Q: The target is the nucleoid-associated protein MAE_23910 from Microcystis aeruginosa: MAQGQGFGFGLGKIKELQDAFQKAQQVQQGAKVLQEELENMEIPGQSENGLVTVYLSGNQEPRGIEIDPALLSQDLEIVAGSILEAMKVAYDASTETMRSKMEELTSGLNIPSM

The starting binder is an antibody Fv: VH: QVQLQESGPGLVKPSETLSLTCTVSGFSLDGLESHWVRQAPGKGLEWLGVINSGGRTFYNTPFTSRLTISVDTSKNQFSLKLSSVTAADTAVYYCARAHGNALQHWGQGTLVTVSS VL: EIVLTQSPDFQSVTPKEKVTITCRASYSVLKYLHWYQQKPDQSPKLLIKHASELESGIPSRFSGSGSGTDFTLTINSLEAEDAATYYCQQSGIYPVTFGQGTKLEIK

Folding the sequences together gives this model.
């Protein structure tokens, strides 16, 4: 068990390191492409009452908000709640899109245990 | 009660522009998203695009070069223009309004035929 | 773009039977999936929003379930008036997309 191993063992270890480095480069390249894809997405989130819509990119960058003036005649609690609800809808969808895209990126690669 | 009604020519010649208007009654367009959806005879639903009351748009990928959606909140109307039409653009065109991201209200639909 | 795949494309069913229609999204849409009924020569009608919320005025024999990528519309005890084409639709990311449709006919 403590005995050393021959030249074939050392060569196999070098091959494993080379394969891991190449796969790491593939993930880095894919991550750049994915970041651009996410930045160009538009994800709407609308409150249930339809009076607020929030727009985020696929990487959660705020892109816009639309508020119906009819909302502004409501109690402050309803106004704030509608805005928060729309934000959560958009945020949840943007976060899930990012997770799904990241999972797809890494599922096509066999990355050695780190 | 919210009602949507599509209006416009039912016959359009190839290479010309298809132009439709949706009139919304019983509800303001402010703060709501207005959608166009079409359905070719015997086929499924195809989403065309969306506009909000502030004029922010998103168009389905096949239509980005040919489609213009506009809104006139003072008239409670939004409109569709699809340029350079072919026979493949023959369909029933629906306008619809979203609440909570679901298309809750639909117009009756109007058939547009593209033919010489 | 999120592709929605419905199953089956067509089903001939007997009244009073339970009907199940599935919709699978190519990427997760969380709960932001909606179901529509379309009868011949009519506009689509919203049945279910956010995967499982029954729209006002829709009979309780309709129900929806699922989240993420796998969704189901269920009609418990089919009525003759339920003969129609059914569509799923996602609203989580633009472009908005629809499933290809499922046509139900009465035997």

How does it sit?

A: All structures and binding changes here come from computation rather than measurement. Numbering is sequential along each chain; binder residues are marked heavy or light, and the rest are the target's.

The heavy chain covers strands and loops around Glu42, Gln46, Tyr55 and Glu66. Light CDR3 meets Met41 through Pro44, and light CDR1 lies along the helix bearing Val89 and Glu96. This design is our first reference.

Q: Heavy Arg56 forms a salt bridge with Glu42 and contacts Tyr55 and Arg63; light Gly92 grazes Ile43, Pro44 and Ala93. Does heavy R56Y/light G92Y outperform the reference?

A: No, it is predicted to underperform badly. No reliable pose emerges. Losing the salt bridge may matter, but the two mutations cannot be separated.

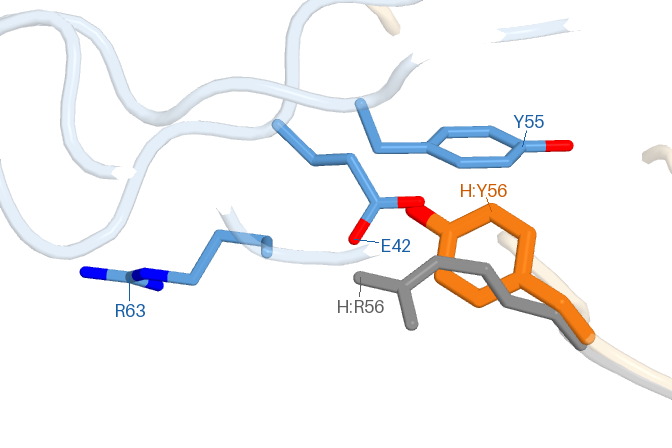
Heavy R56Y overlaid on the earlier pose, with the old side chain gray, the new one orange, and target Glu42, Tyr55 and Arg63 blue. Here and below, any dashes link polar atoms that lie close in one sampled model; the text counts only contacts that most of the models share.

Q: Heavy Gly100 hydrogen-bonds to Gln46 through its backbone. Is heavy G100N a gain or a loss?

A: Seemingly neither; the prediction is a wash. Asparagine keeps that bond and adds one to the Glu48 backbone, but other changes, including a lost bond from heavy Ser53 to Glu66, may offset it.

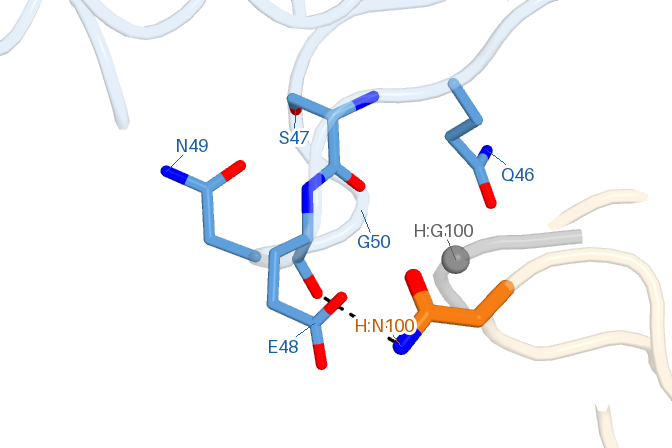
Heavy G100N beside the target stretch from Gln46 to Gly50.

Q: Heavy R56F/light Y27Q replaces the arginine paired with Glu42 and a tyrosine touching Ser100, Lys101 and Glu104. Is that a step backward?

A: Yes, predicted binding worsens sharply, with no dependable pose. Phenylalanine cannot supply arginine's charge, though the light mutation may also contribute.

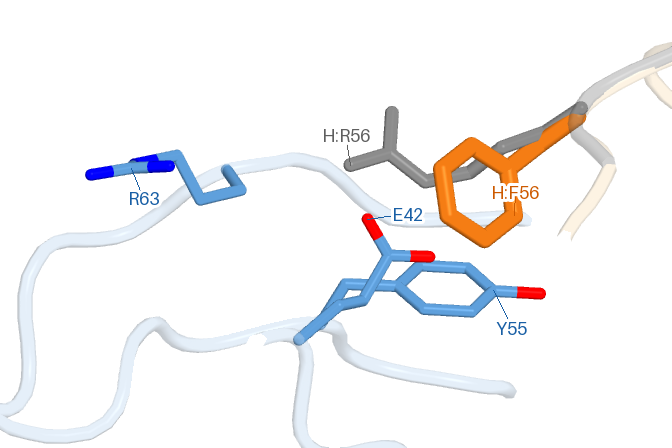
Heavy R56F overlaid on the earlier pose, near target Glu42, Tyr55 and Arg63.

Q: Light G92I adds a side chain where glycine only skims Ile43, Pro44 and Ala93. What is the predicted consequence?

A: Improvement. Isoleucine rests against Ala93, probably filling a nonpolar gap beside the helix. This variant becomes the reference.

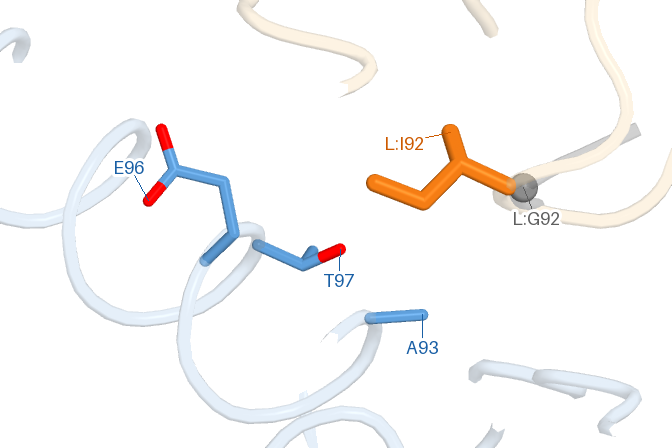
Light G92I beside target Ala93, Glu96 and Thr97.

Q: Heavy Arg56 still pairs with Glu42, while light Tyr94 shares a backbone hydrogen bond with Glu42 and touches Pro44. Does heavy R56M/light Y94P make the association less stable?

A: Yes, much less stable in the model, and the pose is uncertain. Methionine lacks the charge and proline lacks a backbone NH, so both holds on Glu42 may fail.

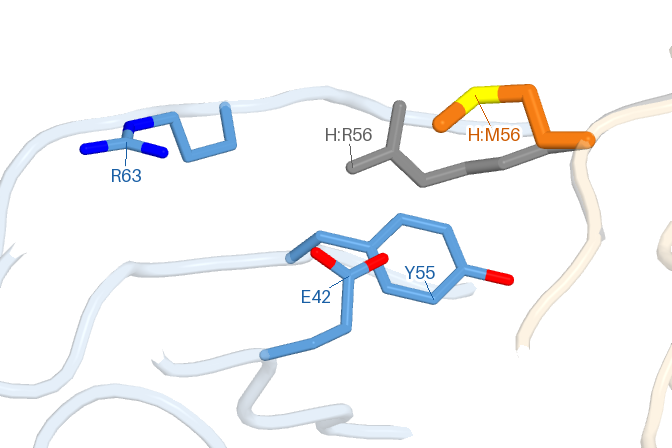
Heavy R56M overlaid on the earlier pose, near target Glu42, Tyr55 and Arg63.

Q: Heavy Phe58 lies against Glu42. Is it fair to say heavy F58E outperforms the reference?

A: No, it is predicted to underperform. The new carboxylate sits near Glu42, and light Tyr94 loses its contacts with that residue. Charge repulsion is the likely cause.

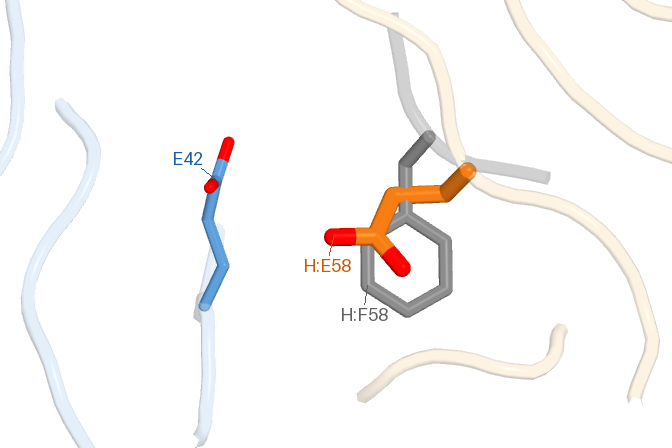
Heavy F58E beside target Glu42.

Q: Light Ile92 contacts Ala93. Is light I92W a gain or a loss?

A: A large predicted loss, without a trustworthy pose. A space that accommodates isoleucine may be too tight for tryptophan's double ring.

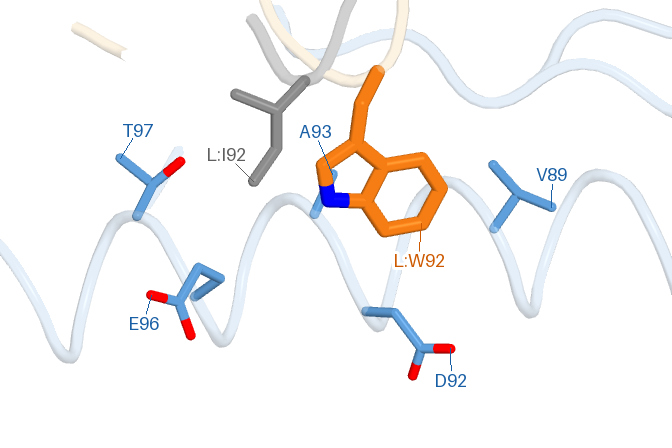
Light I92W with target Val89, Asp92, Ala93, Glu96 and Thr97.

Q: Heavy His99 bonds to the Glu48 backbone and touches Asn49, and light Ile92 meets Ala93. Would heavy H99L/light I92Y be a step backward?

A: Yes, computed binding worsens. Tyrosine keeps contact with Ala93 and hydrogen-bonds to its backbone and to Thr97, but leucine hardly reaches the target, and light Tyr27 leaves Glu104. The new bonds apparently fail to cover those losses; either mutation could be responsible.

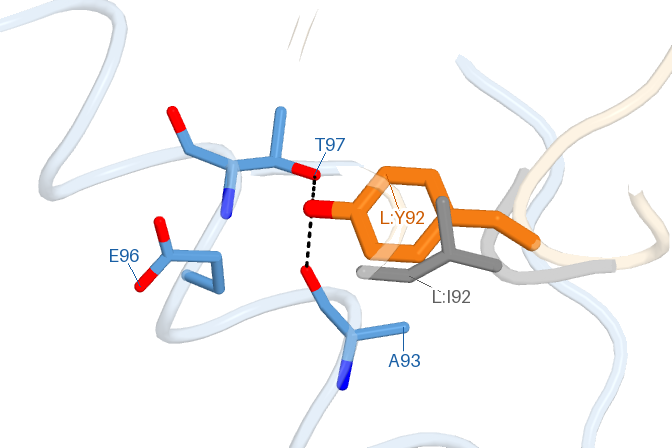
Light I92Y beside target Ala93, Glu96 and Thr97.

Q: Heavy Leu32 only brushes Asp68, and heavy Gly100 now just grazes Gln46 and Ser47. What verdict describes the prediction for heavy L32G/G100R?

A: Improvement. Arginine forms a salt bridge with Glu48 and a backbone bond to Gln46, while the new glycine makes little contact. Pairing with the acidic loop plausibly helps, though neither mutation is tested alone. Both carry into the new reference.

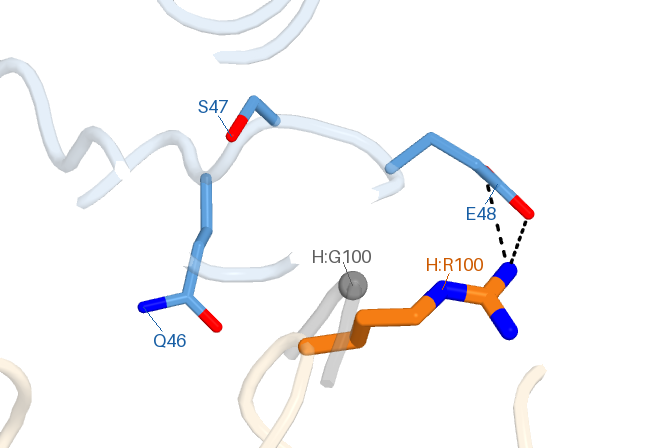
Heavy G100R beside target Gln46, Ser47 and Glu48.

Q: Heavy Glu33 touches and hydrogen-bonds to Tyr55. Does heavy E33I destabilize the association?

A: No, modelled stability is about the same. Isoleucine makes only faint contact, but heavy Asn101 gains a bond to the Pro44 backbone, which may compensate.

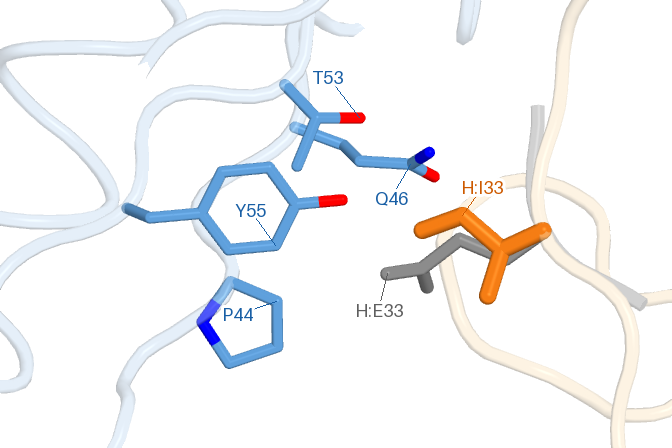
Heavy E33I among target Pro44, Gln46, Thr53 and Tyr55.

Q: Light Tyr27 lies on Ser100, Lys101 and Glu104, and light Ile93 on Met41 and Ile43. Does light Y27N/I93H outperform the reference?

A: No, predicted performance is on par. Asparagine hydrogen-bonds to Ser100 and Lys101, and histidine keeps both of isoleucine's partners. Polar bonds seem to stand in for the lost packing.

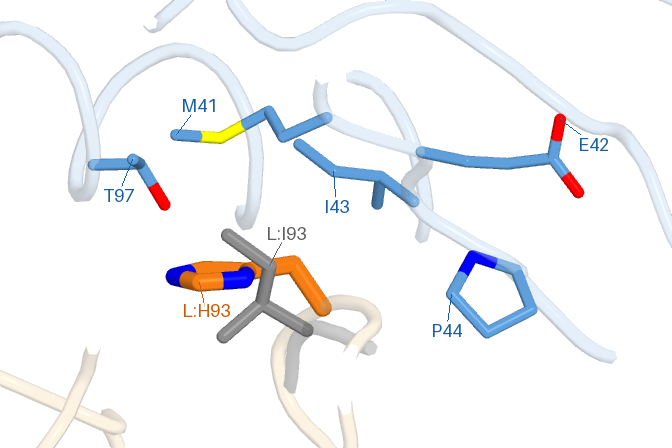
Light I93H near target Met41 through Pro44 and Thr97.

Q: Light Leu30 rests against Asp92 and Glu96. Is light L30K a gain or a loss?

A: A large loss, by the prediction. Lysine forms a salt bridge with Asp92, but the binder shifts, breaking heavy Glu33's bond to Tyr55 and heavy Asn52's contact with Glu66. Leucine's packing probably helps set the overall orientation.

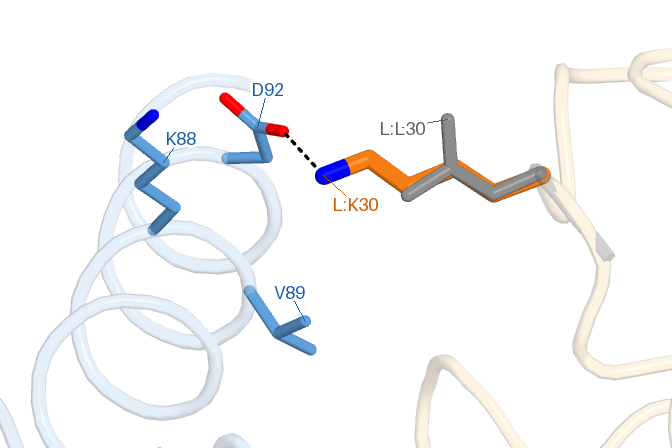
Light L30K near target Lys88, Val89 and Asp92, with the old binder overlaid on the new pose.

Q: Light L30K/I93Y changes that same leucine and the isoleucine on Met41 and Ile43. Is it a step backward?

A: Yes, predicted binding worsens greatly. Lysine again pairs with Asp92 in a shifted pose, and tyrosine lands on Ala93. Light L30K alone does similar harm, so it is the likely cause.

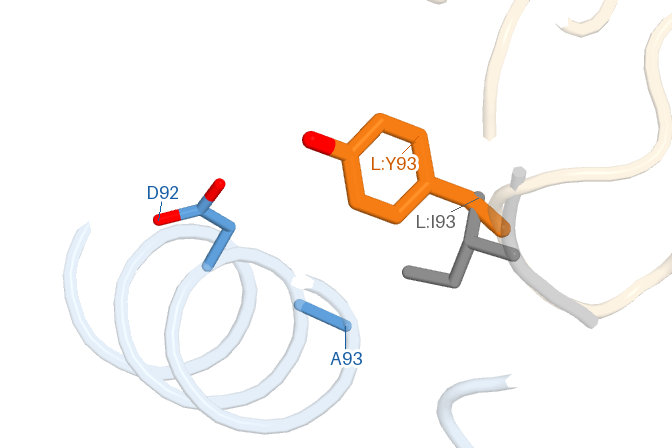
Light I93Y near target Asp92 and Ala93, with the old binder overlaid on the new pose.

Q: Light Tyr32 touches Val89, and light Tyr94 holds Glu42 and Pro44. What effect is expected from light Y32P/Y94H?

A: None, essentially. Proline gives up Val89, while histidine keeps the backbone bond and packing and adds a hydrogen bond to Glu42. The effects may cancel, or both may be small.

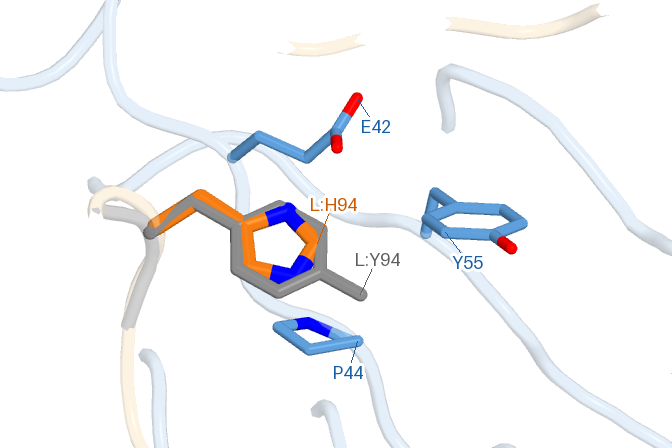
Light Y94H beside target Glu42, Pro44 and Tyr55.

Q: Light Ile93 contacts Met41 and Ile43, whereas light Val96 has no consistent target partner. Does light I93V/V96F make the association less stable?

A: No, it is predicted to become more stable. Valine keeps both contacts, phenylalanine reaches Pro44, and heavy Glu33 gains bonds to Gln46 and Thr53. An aromatic ring against proline is a plausible benefit, although the credit belongs to the pair. This becomes the reference.

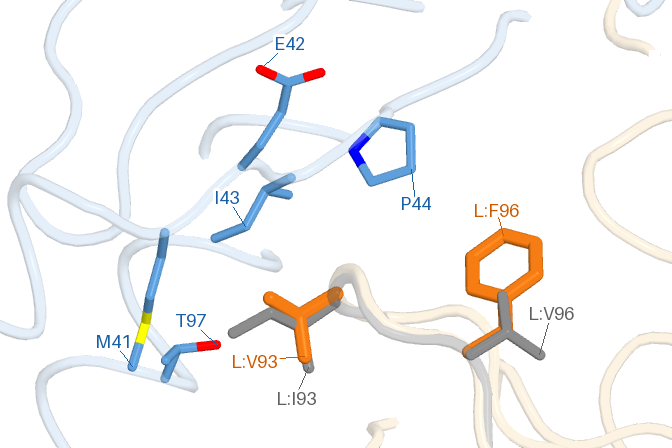
Light I93V/V96F near target Met41 through Pro44 and Thr97.

Q: Heavy Arg100 pairs with Glu48 and bonds through its backbone to Gln46. Does heavy R100K outperform the reference?

A: No, the two are computed to be on par. Lysine preserves both interactions, suggesting that either positive side chain serves. Arginine stays.

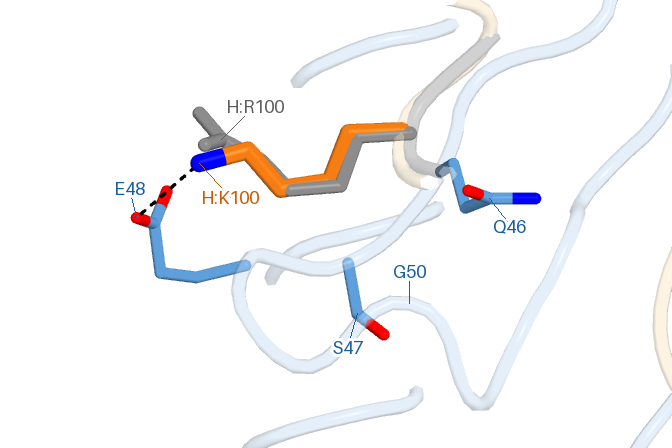
Heavy R100K beside target Gln46, Ser47, Glu48 and Gly50.

Q: Heavy Gly32 scarcely meets Asp68, and light Tyr94 sits on Glu42 and Pro44. Is heavy G32K/light Y94W a gain or a loss?

A: A predicted loss. Lysine forms a salt bridge with Asp68 and tryptophan adds contact with Tyr55, while heavy Glu33 loses its bonds to Gln46 and Thr53. These mixed changes do not clearly explain the decline.

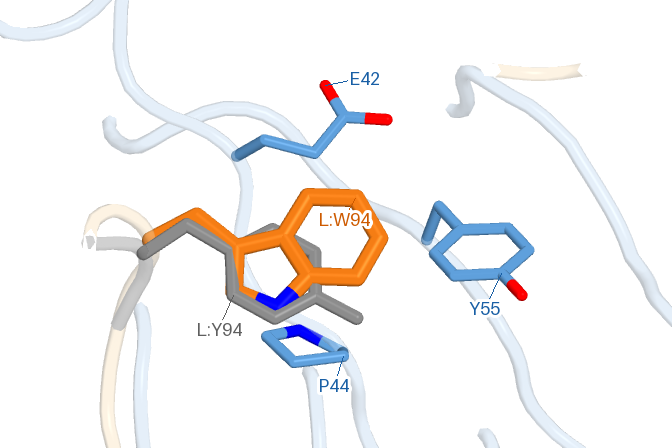
Light Y94W beside target Glu42, Pro44 and Tyr55.

Q: Which design ranks best overall?

A: The one with heavy L32G/G100R and light G92I/I93V/V96F, which has a confidently modelled interface and far better predicted binding than the start: VH: QVQLQESGPGLVKPSETLSLTCTVSGFSLDGGESHWVRQAPGKGLEWLGVINSGGRTFYNTPFTSRLTISVDTSKNQFSLKLSSVTAADTAVYYCARAHRNALQHWGQGTLVTVSS VL: EIVLTQSPDFQSVTPKEKVTITCRASYSVLKYLHWYQQKPDQSPKLLIKHASELESGIPSRFSGSGSGTDFTLTINSLEAEDAATYYCQQSIVYPFTFGQGTKLEIK

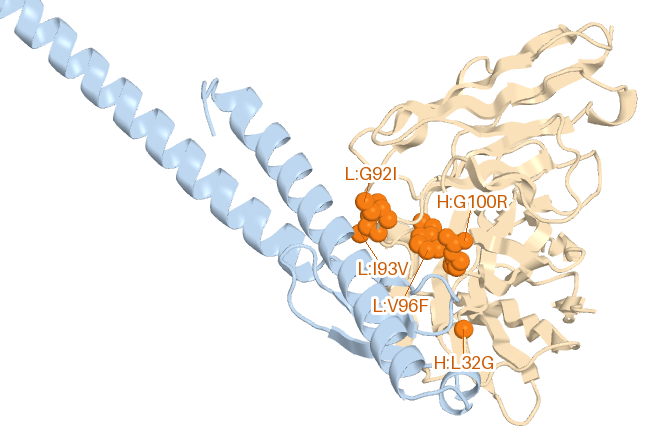
The final complex, with the target pale blue, the binder pale orange, and side chains that differ from the start as orange spheres.

Q: What does this target want from a binder?

A: The predictions favor positive charge facing two acidic loop residues: heavy Arg56 at Glu42, and arginine or lysine at heavy 100 for Glu48, alongside glycine at heavy 32. Every variant replacing heavy Arg56 fares far worse, though each carries a second mutation. Heavy Phe58 and the backbone of light Tyr94 complete the hold on Glu42.

Elsewhere they favor fitted nonpolar side chains: light Leu30 and light Ile92 against the helix, and light Val93 together with light Phe96 over Met41, Ile43 and Pro44. Heavy 33 and light 27 and 32 appear more tolerant.

They disfavor an acid at heavy 58, bulky aromatics at light 92, especially tryptophan, and lysine at light 30, where a new salt bridge comes with a displaced binder.